A nanobody against a tetratricopeptide repeat protein from Nostoc

The starting design was a 115-residue nanobody that sat across the helices of a tetratricopeptide repeat protein from Nostoc sp., making contact mainly through its CDR1 and CDR2 loops.

Target sequence: MLFIKFSCVAAYPHHESQSLSQFSYLHSALGEIPQAIDYGEQALAIAQNVNNSLFKGIALAVLGLAYLEAGKFVHSLRFIVASFIALPPWRGGDSKLLLALILKRFFKYLSKLSFIHLKKFIE

Starting nanobody: QVQLVESGGALVQPGGSLRLSCAASGFTGKPAVVRWYRQAPGKEREWVAGMYVDIGITSYEDSVKGRFTISRDDARNTVYLQMNSLKPEDTAVYYCNVISSKQYWGQGTQVTVSS

Residues are numbered sequentially along each chain, without an antibody numbering scheme. Binder Y52 hydrogen-bonded to target E41 and Y67, while binder R35 and D54 formed salt bridges with target E41 and K56, respectively. Binder I55 and I57 covered a patch around target F79. All structures and effects described here are model-based predictions, untested by experiment. Each round mutated the best design so far, called the template, and was judged against it.

The first round combined A32N in CDR1 with I57V in CDR2. A32 had rested against target L44 and A45, and I57 against target R78 and F79. The pair was strongly disfavored by the calculation, and no reliable binding pose emerged. A polar amide may have suited the nonpolar surface poorly, or valine may have been too short.

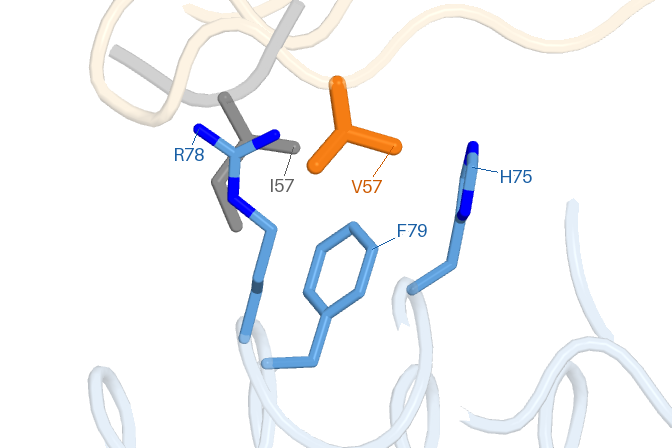
I57V near target H75, R78 and F79, with the old side chain in gray, the new one in orange and target residues in blue. The close-ups each come from a single predicted structure, whose polar contacts are dashed; some don't hold up in repeat predictions, and the text doesn't count them.

Round two made D54Y alone, replacing the aspartate that lay against target Q48 and paired with K56. This was predicted to impair binding severely. The nanobody could not be placed with confidence, plausibly because a bulky neutral ring had replaced the lysine's charged partner.

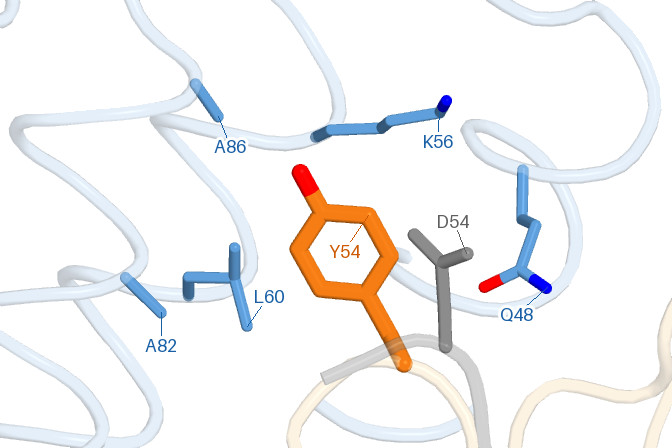
D54Y with target Q48, K56, L60, A82 and A86.

In round three, Y52K replaced the tyrosine that hydrogen-bonded to target E41 and Y67 and also touched L44 and F79. The variant was far inferior by the score, and its pose was uncertain. Lysine could in principle pair with E41, but probably could not reproduce the ring's broad packing or the placement of its hydroxyl.

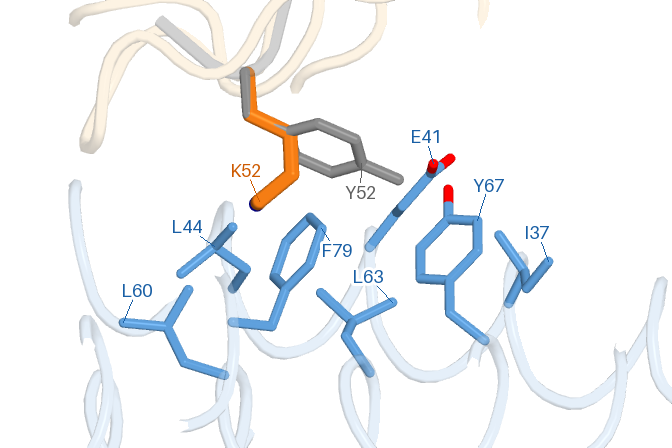
Y52K laid onto the earlier design's pose, among target residues including E41, L44, Y67 and F79.

Round four brought together D54E, at the contact with target Q48 and K56, and I99L in CDR3, where isoleucine only grazed target E41. The calculation favored the pair, which became the template. E54 kept the salt bridge to K56, and L99 settled against E41 and A45. Elsewhere, the backbone of binder T58 gained a hydrogen bond to target H75, that of binder P31 lost one to Q48, and binder K65 approached the like-charged target K72. Fuller packing by leucine or the longer reach of glutamate could have been responsible.

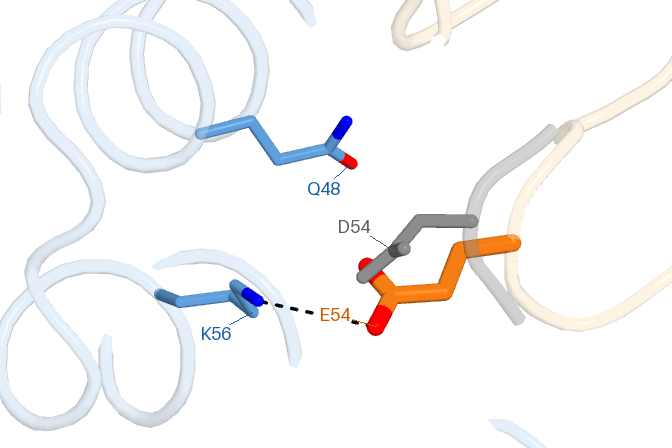
D54E beside target Q48 and K56.

Round five tested I55V and I57N. In the template, I55 touched target F79 and bonded through its backbone to R78, while I57 lay across H75, R78 and F79. A large impairment of binding was predicted. V55 contacted R78 and F79 but lacked the backbone bond, and N57 bonded to the backbone of H75 while losing F79. The new polar contact apparently did not repay the thinner hydrophobic cover.

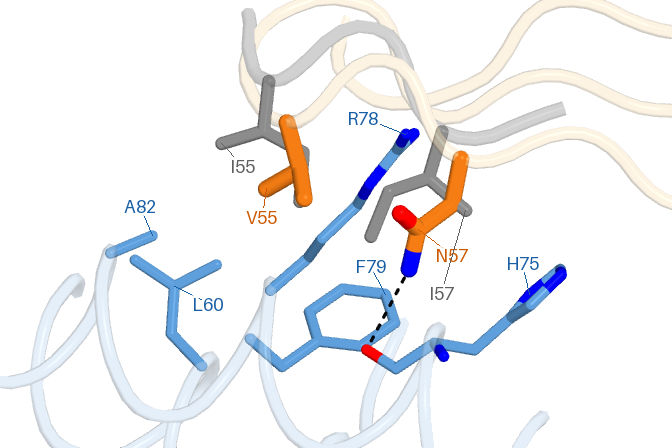
I57N and I55V with target L60, H75, R78, F79 and A82.

The sixth round introduced V33K, R35H and L99Y around target E41. V33 had leaned on that glutamate, R35 had paired with its charge, and L99 had touched both it and A45. By the score, the result was markedly inferior. K33 formed its own salt bridge to E41, H35 scarcely reached it, and Y99 lay on Q42 and A45. Supplying the charge from another position seemed insufficient to replace the original arrangement.

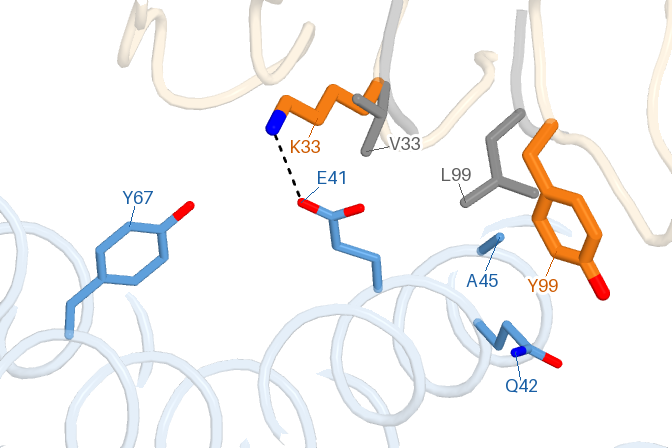
L99Y and V33K with target E41, Q42, A45 and Y67.

Round seven paired T28M, at a CDR1 position with no lasting target contact, with S59A, where serine just brushed target H75. The calculation disfavored this heavily and gave no dependable pose. The sparse contacts of the old residues did not explain so large an effect.

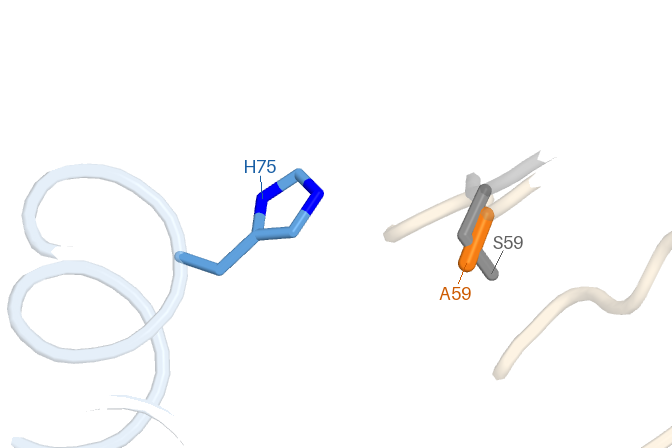
S59A beside target H75.

In round eight, A32I alone enlarged the alanine facing target L44 and A45. It was predicted to impair binding greatly. I32 kept both neighbors and added Q48, while binder K30 and S59 gained hydrogen bonds to target Q48 and H75, respectively. More contacts thus did not mean a better design. The branched side chain may have been too bulky for a spot where the loop ran close to the helix.

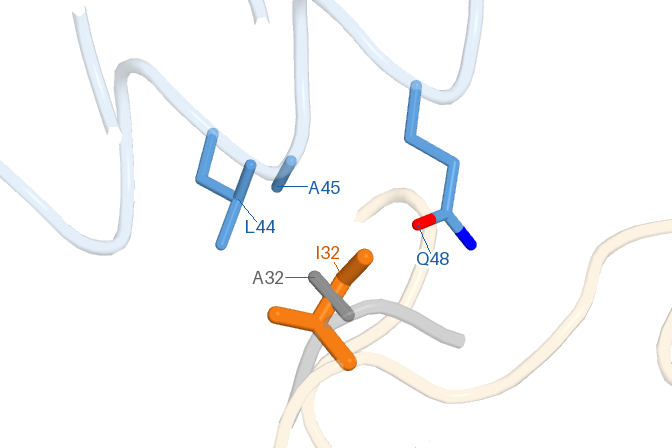
A32I with target L44, A45 and Q48.

Round nine combined A32P, again opposite target L44 and A45, with I57L, where isoleucine spanned target H75, R78 and F79. This variant proved far inferior by the score and had no well-defined pose. Proline restricts the backbone and removes an amide hydrogen, which might have distorted CDR1, but the round did not separate the two mutations.

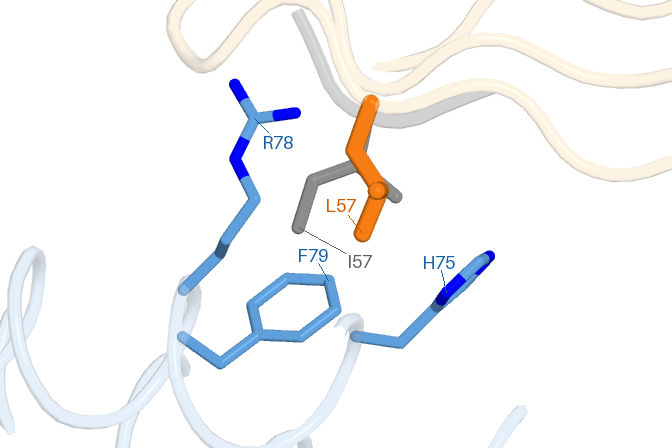
I57L with target H75, R78 and F79.

Round ten made G56D, I57L and S101T. G56 had only skimmed target R78, and S101 target N49, whereas I57 rested on H75, R78 and F79. The combination was predicted to improve binding and was carried forward. L57 kept all three partners, and D56 and T101 remained marginal. Binder E54 gained packing against target K56, the T58 bond to target H75 disappeared, and binder K65 no longer lay near target K72. Better electrostatics may have contributed, although D56 formed no salt bridge with R78. The tolerance of leucine here also pointed to proline as the likelier problem in round nine.

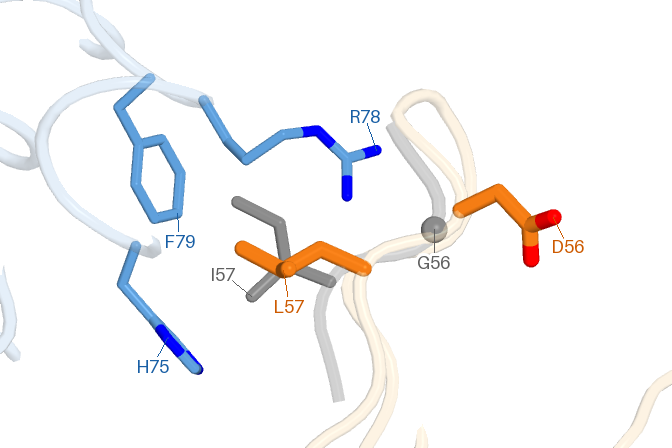
I57L and G56D with target H75, R78 and F79.

The eleventh round tried V53L, at a CDR2 residue without a stable contact to the target. It was disfavored by the calculation. L53 likewise found no partner, although binder I55 gained packing against target R78 and T58 regained its bond to H75. These contacts left the decline unexplained.

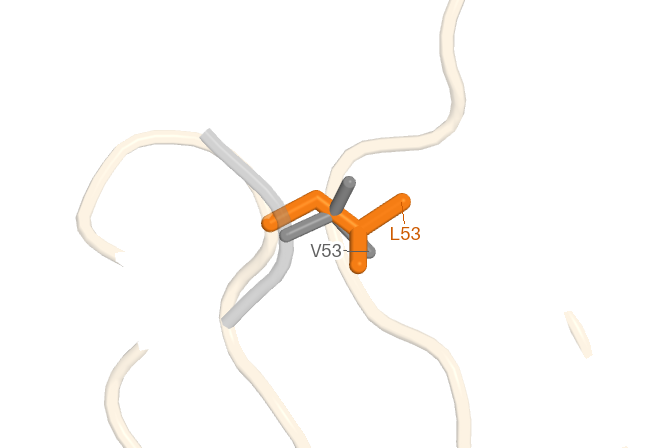
V53L, with no target residue close enough to be drawn.

Round twelve introduced Y52L, L57F and L99F. Y52 had engaged target E41, Y67 and F79, L57 had covered H75, R78 and F79, and L99 had met E41 and A45. Binding was predicted to be badly impaired, and no trustworthy pose was found. Leucine could not make the tyrosine's hydrogen bonds, and the two new rings may have crowded their sites.

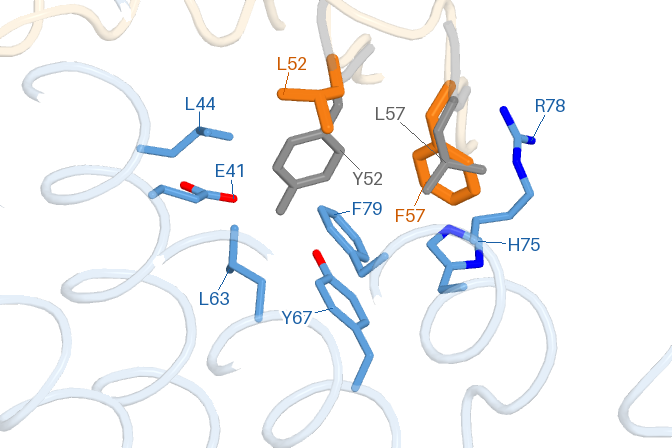
Y52L and L57F laid onto the earlier design's pose, with target residues including E41, Y67, H75, R78 and F79.

In round thirteen, P31F changed a proline that lightly touched target Q48, Y52F removed the hydroxyl bonded to target E41 and Y67, and L57S shortened the side chain over H75, R78 and F79. The calculation strongly disfavored the set, leaving its placement unresolved. Losing hydrogen bonds and hydrophobic cover together was a plausible cause, though no single mutation could be blamed.

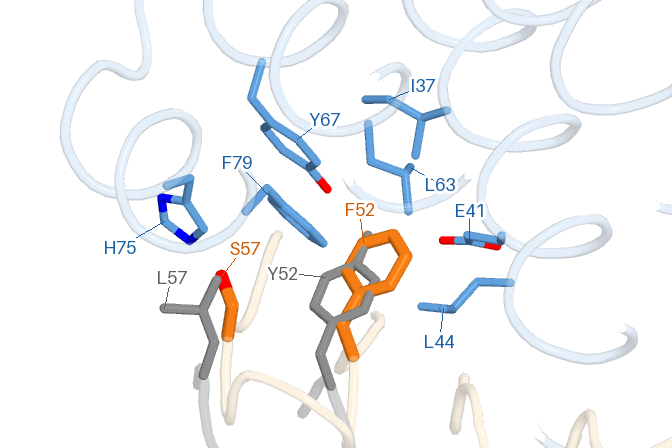
Y52F and L57S among target residues including E41, Y67, H75 and F79.

Round fourteen joined P31I, at the same faint contact with target Q48, to K102G, at a CDR3 lysine with no persistent partner. Superior by the score, this variant became the template. Neither new residue engaged the target more than its predecessor, but hydrogen bonds appeared from binder E54 to target Q48, and from the backbones of binder K30 and T58 to target N49 and H75, respectively. The benefit was probably indirect, since removing a proline or adding a glycine can let a loop settle differently.

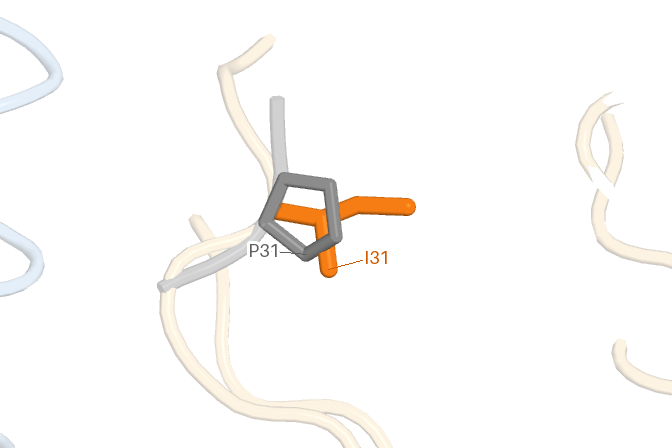
P31I, with no target residue near enough to be shown.

Round fifteen altered CDR2 with E54F, D56Y and L57G. E54 had bonded to target Q48 and K56, D56 had hardly met R78, and L57 had lain on H75, R78 and F79. The score placed it as much inferior to the template. F54 retained only packing against Q48, while Y56 and G57 merely grazed R78. Binder I55 also lost its backbone bond to R78. Gains elsewhere, including a salt bridge from binder R35 to target D38, apparently could not offset the lost charge pair and leucine packing.

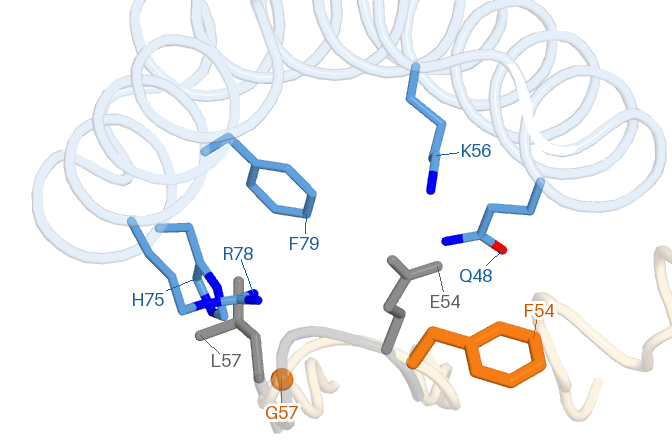
E54F and L57G with target Q48, K56, H75, R78 and F79.

Round sixteen combined G29F, at a CDR1 glycine in slight contact with target N49, and I55L, where isoleucine touched target F79 and made a backbone bond to R78. The pair was sharply disfavored by the calculation, with no convincing pose. Glycine permits backbone shapes that phenylalanine resists, so CDR1 may have been strained, but either mutation could have contributed.

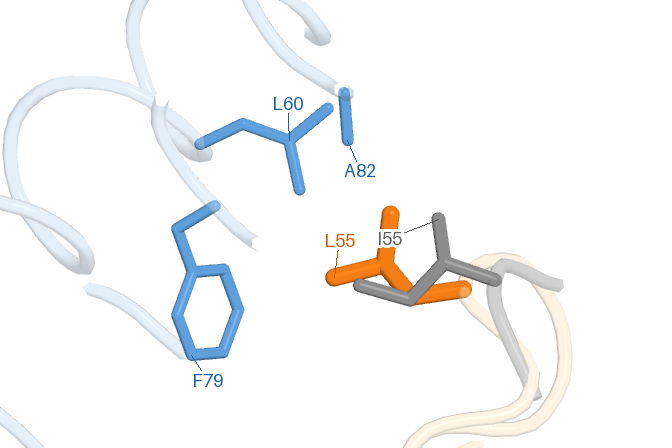
I55L laid onto the earlier design's pose, with target L60, F79 and A82.

Round seventeen made I55L by itself, at the same contact with target R78 and F79. It was predicted to improve binding and was kept. L55 preserved the backbone bond and the F79 contact while also reaching target A82, suggesting that leucine's branching suited this nonpolar patch better. Binder R35 added a salt bridge to target D38, the backbone of binder S100 bonded to target N49, and binder L99 exchanged target A45 for Q42. The result implicated G29F, alone or in combination, in the preceding loss.

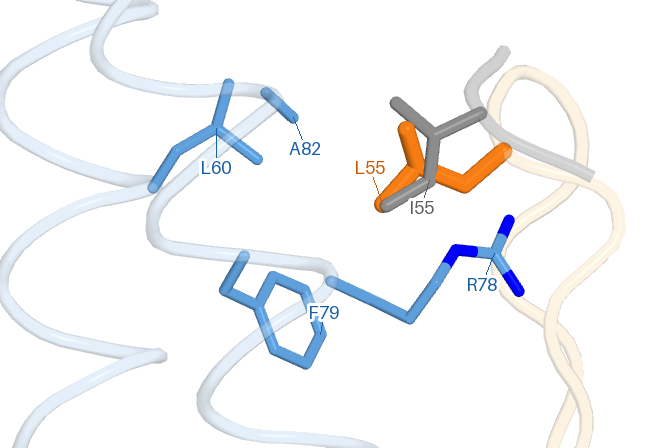
I55L with target L60, R78, F79 and A82.

This design was the best overall and far superior to the start by the score, with a confidently predicted interface. It carried P31I, D54E, I55L, G56D, I57L, I99L, S101T and K102G.

Final nanobody: QVQLVESGGALVQPGGSLRLSCAASGFTGKIAVVRWYRQAPGKEREWVAGMYVELDLTSYEDSVKGRFTISRDDARNTVYLQMNSLKPEDTAVYYCNVLSTGQYWGQGTQVTVSS

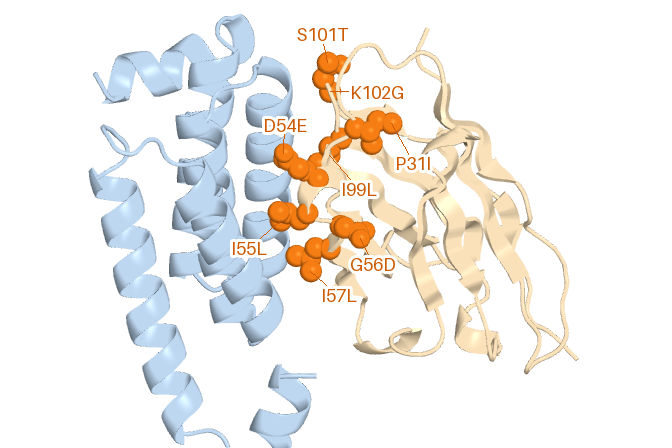
The whole final complex, with the target in pale blue, the binder in pale orange and the side chains that differ from the start as orange spheres.

Taken together, the predictions favored a binder that matched the target's charges while covering the nonpolar patch around its F79. On the polar side, that meant tyrosine at binder position 52 to bond with target E41 and Y67, arginine at 35 to pair with D38 and E41, and an acidic residue at 54 facing K56. For packing, the best design used leucines at binder positions 55 and 57 over target H75, R78, F79 and A82, with binder V33 and L99 flanking target E41 and a small alanine at 32 against target A45. Backbone hydrogen bonds from binder K30, T58 and S100 secured the edges. Of the retained mutations, only I55L was favored in isolation.

The predictions argued most directly against lysine at binder position 52, tyrosine at 54 and added bulk at 32 or, less severely, 53. Evidence from combined mutations also discouraged shortening residue 57, rearranging the charges around target E41, and placing aromatic rings at binder positions 29, 57 or 99. At the main contacts, the favored changes adjusted the reach or branching of a side chain while preserving its chemistry.